The target is a nicotinamide-nucleotide amidohydrolase family protein from Clostridium sp.

Target sequence: MEKINKICNILIKKNLSIAAAESLTGGMISSEIVSIPGVSSIFKEGIVAYSKDAKINRLNIPRDVIEKFSDVSHQVAELMANNVAKISGARIGISTTGNAGPAGDPVGLVYIGISIDGISYIKELNLNGSRQEIRQETVNILFDTLYKKIKEI

Starting minibinder sequence: QLPPLERKEMEFYRANAKEALDYARSQYEDAGYTVVEIRYKRGEVNEEGNSLFRVFLVVRRRQ

Computed backbone of the complex, before any changes:
Amino acid sequence: MEKINKICNILIKKNLSIAAAESLTGGMISSEIVSIPGVSSIFKEGIVAYSKDAKINRLNIPRDVIEKFSDVSHQVAELMANNVAKISGARIGISTTGNAGPAGDPVGLVYIGISIDGISYIKELNLNGSRQEIRQETVNILFDTLYKKIKEI
Amino acid sequence: QLPPLERKEMEFYRANAKEALDYARSQYEDAGYTVVEIRYKRGEVNEEGNSLFRVFLVVRRRQ
């Protein structure tokens, strides 16, 4: 609550538009953003790209990249963030992809991406806990990381 | 005429600097980039004994 409010206020003040491409988080990130009044000026789009085909067809991620690196990878997280920004016309793209469990190898491997004006930052996470705990911790870390990055602008 | 330089940042846990830099370099080289510059900062050690690495790269798309 308090962190997301600070993030959105900075985005509005600095006119930093943002779009989200979510896989394992299933819309949780977009939901937090839209909970803040006034974000229609900066929040361009949230896409839940939960399947490989959705990543290919909606986010223009090449099939051979997913086949070579997996959709739980640095490369796919980076493309998700860059491409959602490009598609939406946003200055910032954010992405989440990972294995929340109970299936997945390994469970808890998550990548988050942040693209700001085409400069990417990708963080690899190795999380523990239940499926919901992994999803929630991904959201928390993404907002913490985003907050730190947008303050530096 | 060379493609533009692109700045990248990665953060992850690895056992040592060699493994961290090899991993970071491979992620871009395997994706069709040349790594022009690479540097890192080492941070805290986790429960498994791995160090947090922040790796900063300058890359260029291969022609």

All structures and binding effects described here are computed, and none has been measured.

## Step 1: Arg14

In the starting design, our initial reference, Arg14 lies on the binder's first strand and forms a salt bridge with target Glu124. The replacement p.Arg14Lys makes predicted binding much weaker, and the variant cannot be placed reliably on the target. Since the charge is conserved, the bridge probably depends on arginine's reach or its broad guanidinium group.

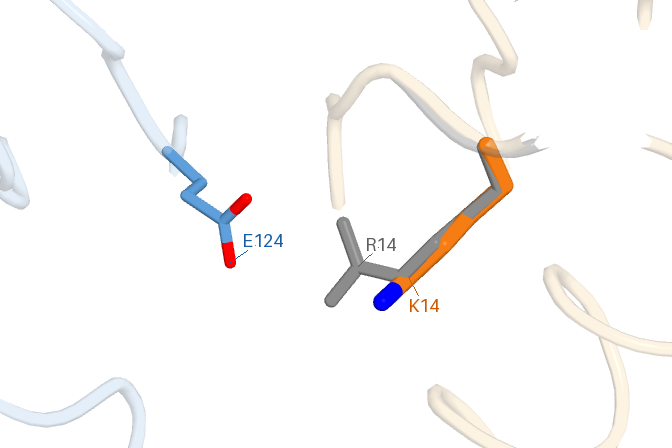
Binder p.Arg14Lys near target Glu124, overlaid on the earlier pose, with the old side chain gray, the new one orange and target residues blue. Here and below, any dashes link polar atoms that lie close in one sampled model; only those that persist from model to model count as bonds in the text.

## Step 2: Met10 and Asp30

Binder Met10, on the first strand, rests against target His74. Asp30, on the binder's first helix, touches target Phe69 and shares a backbone hydrogen bond with Lys68. If the binder undergoes p.Met10Leu and p.Asp30Glu, its complex is expected to form far less readily. No dependable pose emerges. Branched leucine may fit His74 less well than flexible methionine, but either replacement could be responsible.

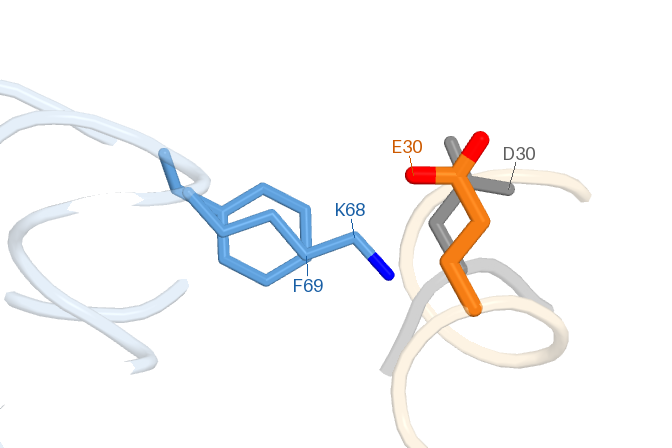
Binder p.Asp30Glu with target Lys68 and Phe69.

## Step 3: Glu11 and Tyr28

Binder Glu11 pairs its backbone with target Ile122 and Glu124, as neighbouring β-strands do. It also lies along target Tyr121 and Lys123, hydrogen bonding to the former and forming a salt bridge with the latter. Tyr28, on the binder's helix, leans on target His74 and Glu78 and hydrogen bonds to both.

Together, p.Glu11Asp and p.Tyr28Phe are predicted to destabilize the complex severely, leaving its geometry uncertain. Aspartate may fall short of its partners, and phenylalanine has no hydroxyl for hydrogen bonding.

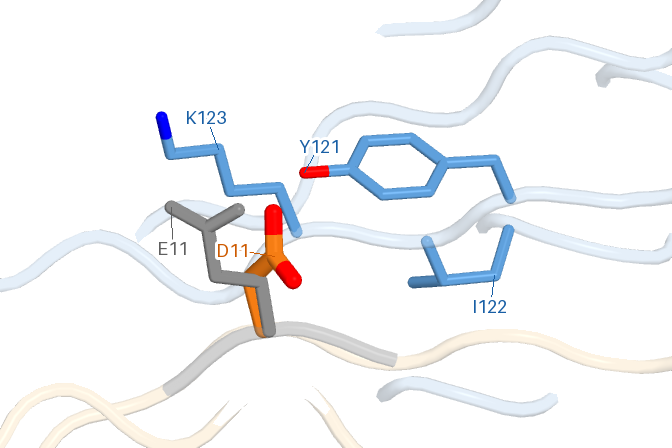
Binder p.Glu11Asp, overlaid on the earlier pose, with target Tyr121, Ile122 and Lys123.

## Step 4: Met10

Here p.Met10Ser alone changes the binder side chain that covers target His74. Predicted affinity declines steeply from the reference, and no convincing pose remains. Serine is small and polar, so I infer that the histidine ring needs a substantial nonpolar surface against it.

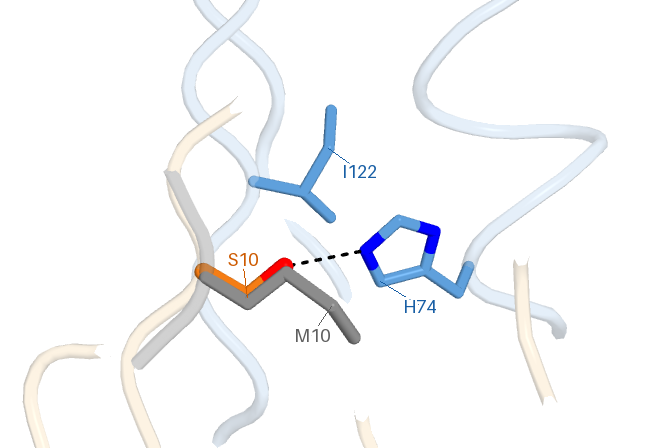
Binder p.Met10Ser with target His74 and Ile122.

## Step 5: Arg7 and Glu47

Binder Arg7, on the first strand, only grazes target Ile119 and Ser120, while Glu47 sits in a loop without lasting target contact. When p.Arg7Pro and p.Glu47Asp are introduced, the modelled complex is tighter, and this variant becomes the reference.

Pro7 settles against target Ile119, and Asp47 still makes no stable contact. A nonpolar ring suits an isoleucine neighbour, but the gain cannot be assigned to either replacement alone.

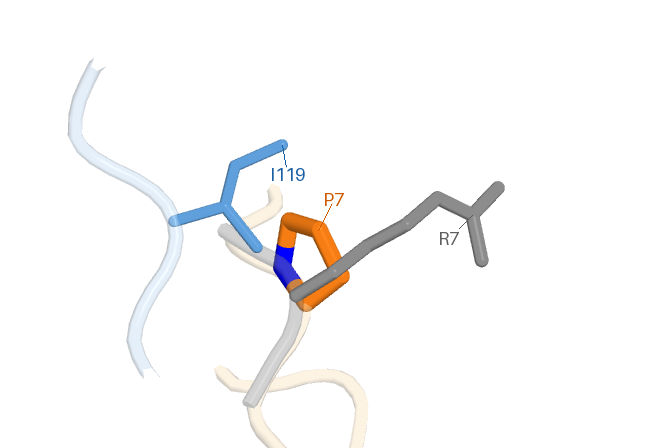
Binder p.Arg7Pro with target Ile119.

## Step 6: Glu11 and Arg14

Binder Glu11 and Arg14 form salt bridges with adjacent target residues, Lys123 and Glu124 respectively. Combining p.Glu11Met with p.Arg14Glu makes computed binding much weaker, with no trustworthy pose. Methionine cannot pair with a charge, and Glu14 would face another acid, so lost charge complementarity is a plausible cause.

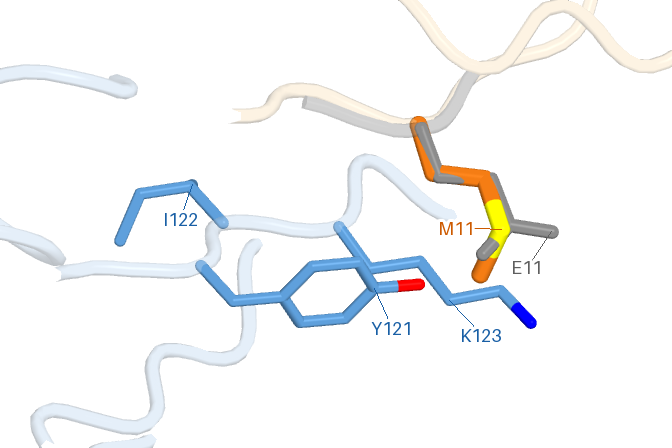
Binder p.Glu11Met, overlaid on the earlier pose, with target Tyr121, Ile122 and Lys123.

## Step 7: Asp30

Binder Asp30 meets the target at Lys68 and Phe69. With p.Asp30Gln, the complex is expected to form about as readily, and the reference stays as it is.

Gln30 keeps both the backbone hydrogen bond with Lys68 and the contact with Phe69, so the negative charge appears dispensable. Its tolerance of a longer side chain also shifts suspicion in step 2 toward Leu10, although glutamine is an imperfect stand-in for glutamate.

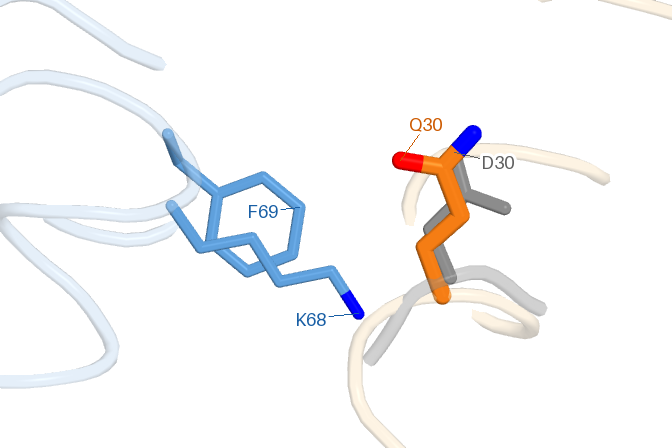
Binder p.Asp30Gln with target Lys68 and Phe69.

## Step 8: Tyr23

From the binder's helix, Tyr23 hydrogen bonds to target Tyr111 and Glu124. The predicted outcome of p.Tyr23Thr is a less stable complex. Thr23 makes no persistent contact with the target. It still has a hydroxyl, but presumably needs something as long as the tyrosine ring to carry that group across the gap.

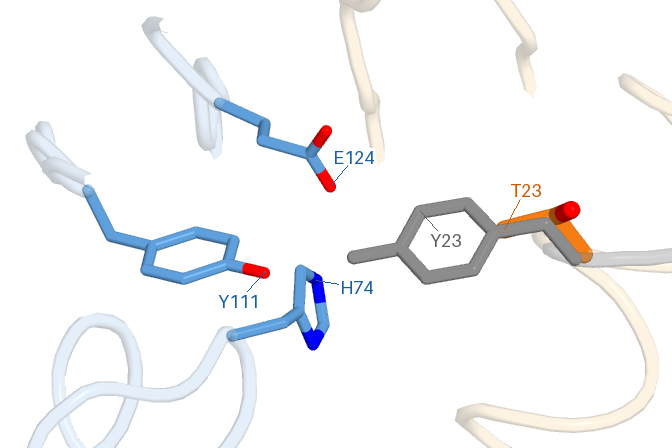
Binder p.Tyr23Thr with target His74, Tyr111 and Glu124.

## Step 9: Arg42 and Glu48

Neither Arg42, on the binder's second strand, nor Glu48, in a loop, touches the target consistently. With p.Arg42Gln and p.Glu48Asp, predicted affinity improves on the reference, and both are carried forward. The new residues also stay off the interface, so contacts do not explain the gain. An effect on the binder's own fold or charge is possible.

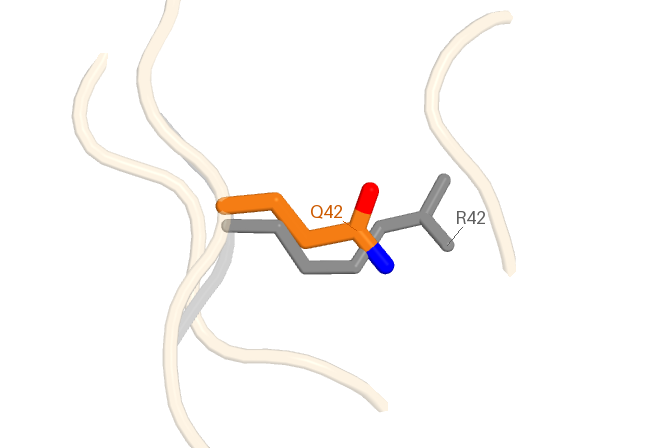
Binder p.Arg42Gln, with no target residue close enough to draw.

## Step 10: Lys8 and Glu11

Lys8, on the binder's first strand, lies against target Glu78 in a salt bridge, while Glu11 engages target Tyr121 through Glu124. When p.Lys8Tyr and p.Glu11Asp are introduced, the modelled complex is far weaker and its arrangement is unresolved. Tyrosine gives up the charge that complements Glu78. However, Asp11 also features in the decline at step 3, so the cost of losing Lys8 is unclear.

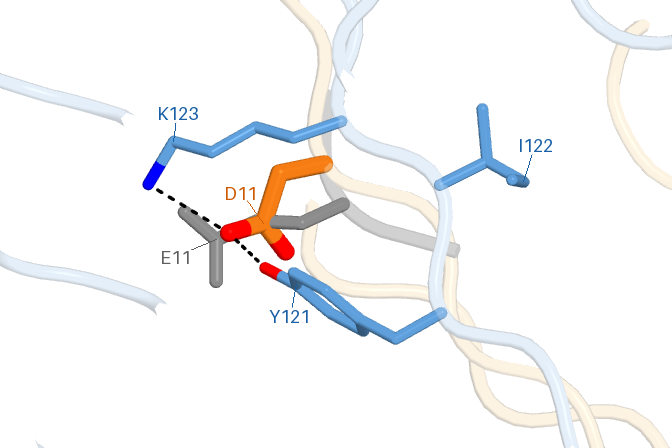
Binder p.Glu11Asp with target Tyr121, Ile122 and Lys123.

## Step 11: Glu9 and Tyr28

Binder Glu9 pairs its backbone with target Ser120 and Ile122, lies against Tyr121 and forms a salt bridge with Lys149. Binder Tyr28 holds target His74 and Glu78. The pair p.Glu9Tyr and p.Tyr28Lys makes predicted binding weaker.

Tyr9 keeps the backbone pairing and touches target Ile119 and Tyr121, but the Lys149 bridge is gone. Lys28 still contacts and hydrogen bonds to His74, and it forms a salt bridge with Glu78. Elsewhere, binder Gln27 no longer rests on target His74, nor binder Ala31 on target Phe69, suggesting that the helix sits less snugly. Binder Arg54 is no longer close to the like-charged target Lys149, but any relief from that seems insufficient.

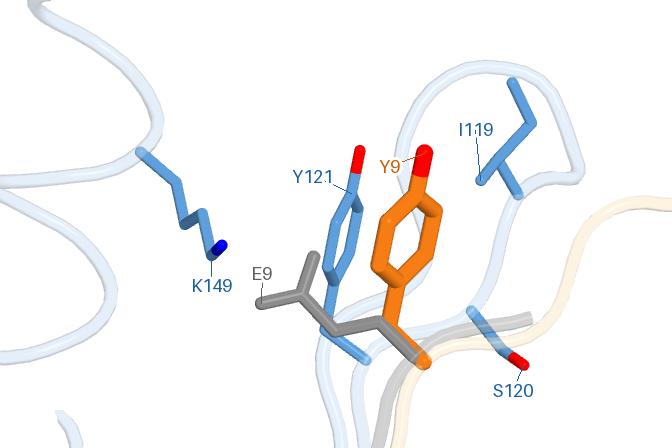
Binder p.Glu9Tyr with target Ile119, Ser120, Tyr121 and Lys149.

## Step 12: Tyr28

This time binder Tyr28, the partner of target His74 and Glu78, changes alone. With p.Tyr28Gln, the complex is expected to form much less readily, and the binder finds no well-defined position. Hydrogen-bonding ability alone is evidently not enough. Tyrosine probably succeeds by combining reach, packing surface and a polar tip, which lysine partly mimics in step 11.

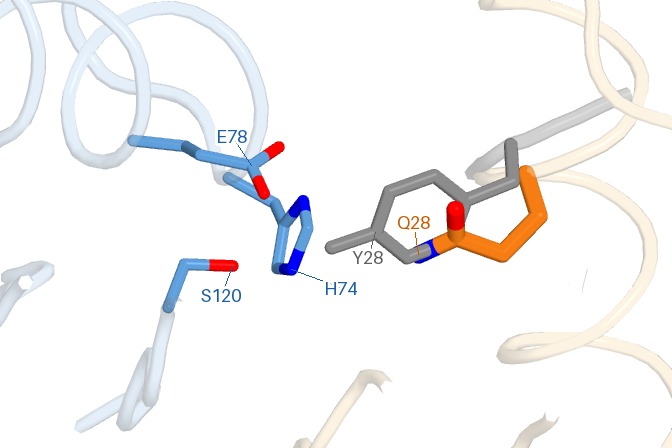
Binder p.Tyr28Gln with target His74, Glu78 and Ser120.

## Step 13: Glu9 and Glu11

These binder glutamates both touch target Tyr121 and pair with target Lys149 and Lys123 respectively. In the prediction, p.Glu9Ala with p.Glu11Asn greatly destabilizes the complex, leaving no credible pose. Both new side chains are shorter and neutral, which would forfeit the salt bridges and probably some packing on Tyr121.

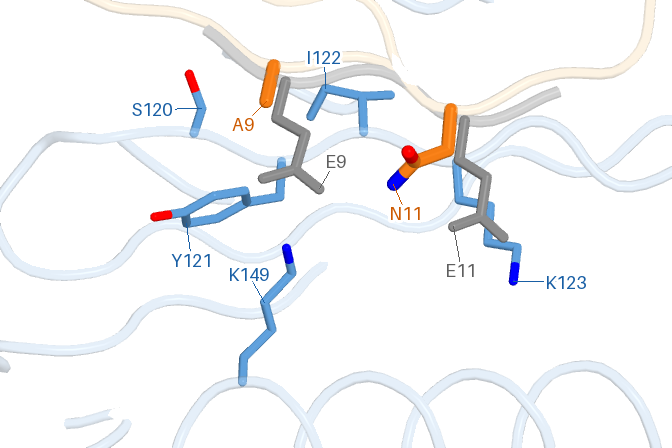
Binder p.Glu9Ala and p.Glu11Asn with target Ser120 through Lys123 and Lys149.

## Step 14: Tyr13

Tyr13 belongs to the binder's first strand but has no regular contact with the target. With p.Tyr13Glu, computed affinity rises above the reference, and the variant takes its place. Glu13 makes no steady contact either. The gain belongs to this single replacement, but the interface contacts offer no explanation for it.

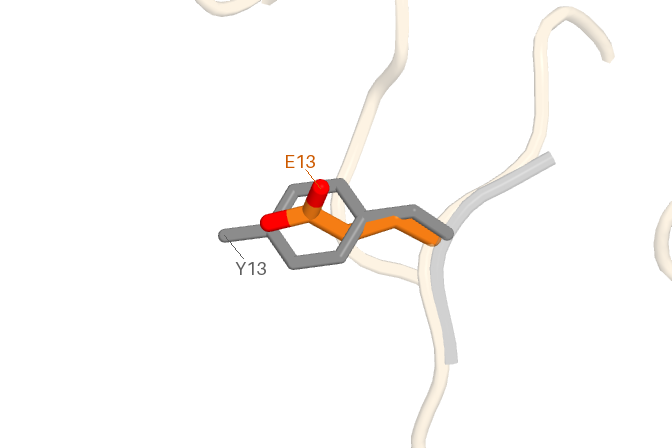
Binder p.Tyr13Glu, with no target residue near enough to show.

## Step 15: Glu11 and Tyr23

Binder Glu11 makes polar contacts with target Tyr121 and Lys123, and binder Tyr23 with target Tyr111 and Glu124. When p.Glu11Met and p.Tyr23His are introduced, the predicted complex is much weaker.

Met11 retains the backbone pairing and lies along Lys123, but loses the salt bridge and its hold on Tyr121. His23 hydrogen bonds to Glu124 but not Tyr111, and binder Ala31 comes away from target Phe69. Strand pairing apparently cannot make up for these side-chain losses.

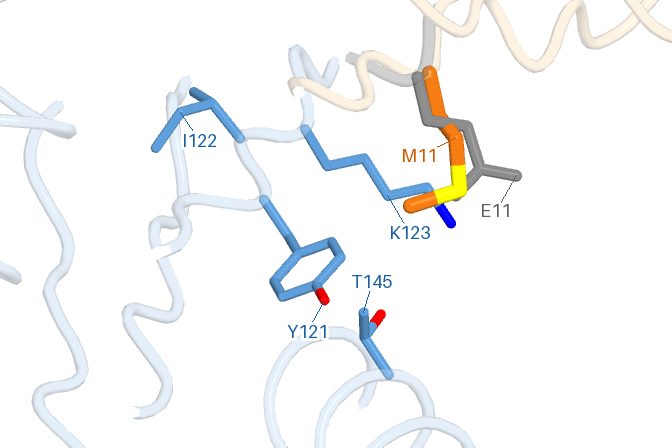
Binder p.Glu11Met with target Tyr121, Ile122, Lys123 and Thr145.

## Step 16: Lys8 and Tyr28

Binder Lys8 and Tyr28 converge on target Glu78, with Tyr28 also touching His74. Together, p.Lys8Glu and p.Tyr28Thr make predicted binding far weaker, and the pose becomes unreliable. Glu8 would probably repel Glu78, while threonine lacks tyrosine's reach and surface. Given step 12, losing the tyrosine might suffice by itself.

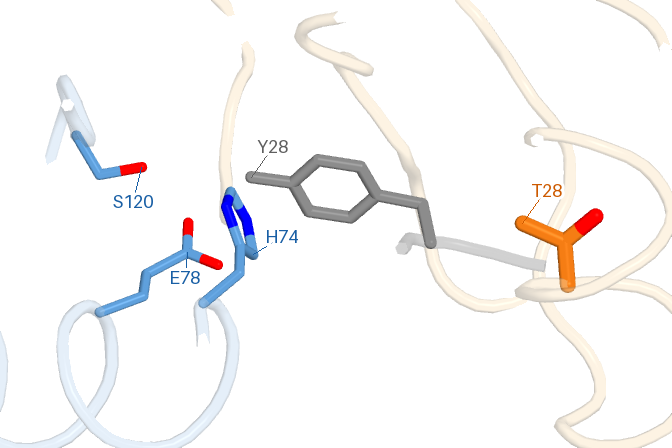
Binder p.Tyr28Thr, overlaid on the earlier pose, with target His74, Glu78 and Ser120.

## Step 17: Glu9 and Glu11

The reference uses these acids to engage target Lys149, Lys123 and Tyr121. If the binder undergoes p.Glu9Ile and p.Glu11Gln, the complex is expected to form far less readily.

The backbone pairing survives, with Ile9 against target Tyr121 and Gln11 against Lys123. Both salt bridges disappear, as do position 11's contacts with Tyr121. Glutamine is nearly the shape of glutamate, which points to charge as important, though the two positions' shares remain unknown.

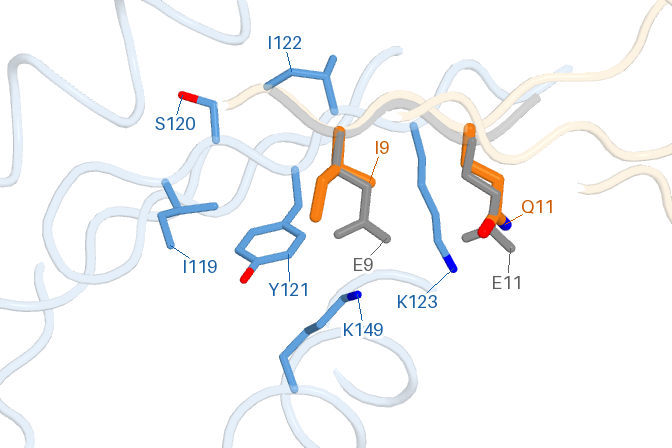
Binder p.Glu9Ile and p.Glu11Gln with target Ile119 through Lys123 and Lys149.

## Step 18: Glu9 and Glu11

The same binder glutamates, beside target Tyr121 and its nearby lysines, now undergo p.Glu9Asp and p.Glu11Ile. The computed outcome is a strongly destabilized complex with no settled pose. Asp9 keeps its charge but may not reach Lys149, and Ile11 can offer neither a salt bridge nor a side-chain hydrogen bond.

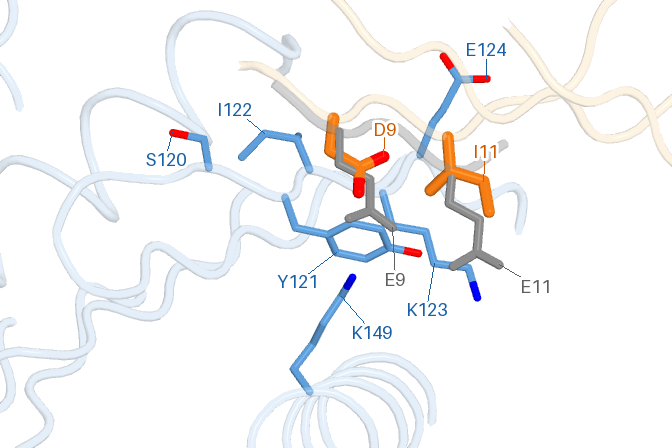
Binder p.Glu9Asp and p.Glu11Ile with target Ser120 through Glu124 and Lys149.

## Step 19: Pro7 and Val58

Binder Pro7 rests on target Ile119, while Val58, on the third strand, has no sustained target contact. With p.Pro7Arg and p.Val58Ile, predicted affinity shows no real departure from the reference, which is retained.

Arg7 again only brushes target Ile119 and Ser120, and Ile58 stays off the interface. Unless Ile58 compensates, the proline contact is worth little, a reason not to credit it with the gain in step 5.

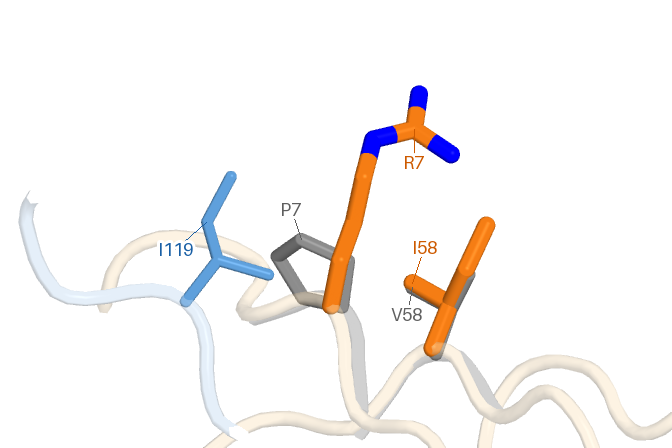
Binder p.Pro7Arg and p.Val58Ile with target Ile119.

## The resulting design

The best design is the reference from step 14, carrying p.Arg7Pro, p.Tyr13Glu, p.Arg42Gln, p.Glu47Asp and p.Glu48Asp. Its interface is modelled with confidence, and its predicted binding is far better than at the start.

Final sequence: QLPPLEPKEMEFERANAKEALDYARSQYEDAGYTVVEIRYKQGEVNDDGNSLFRVFLVVRRRQ

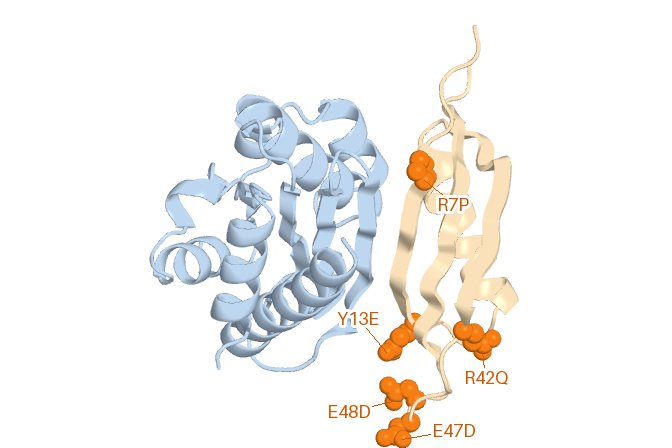
The final complex, with the target pale blue, the binder pale orange and side chains that differ from the start as orange spheres.

## What this target wants

The predictions favor a binder strand paired with target Ser120 through Glu124 and carrying complementary charges: Glu9 for target Lys149, Glu11 for Lys123 and Tyr121, Arg14 for Glu124 and Lys8 for Glu78. Every variant lacking Glu11 fares much worse, although positions 8, 9 and 11 are only ever changed alongside another residue. Position 10 appears to need a long nonpolar side chain, such as methionine, against target His74.

On the binder's helix, the predictions favor tyrosines, whose rings hold a hydroxyl at a distance: Tyr23 for target Tyr111 and Glu124, and Tyr28 for His74 and Glu78. Position 30 accepts aspartate or glutamine, and position 7 seems permissive.

They argue against shortening these key side chains, neutralizing or reversing their charges, and trusting even a conservative exchange such as lysine for Arg14. The predicted gains all come with the main contacts left intact, from replacements at the edge of the interface or outside it.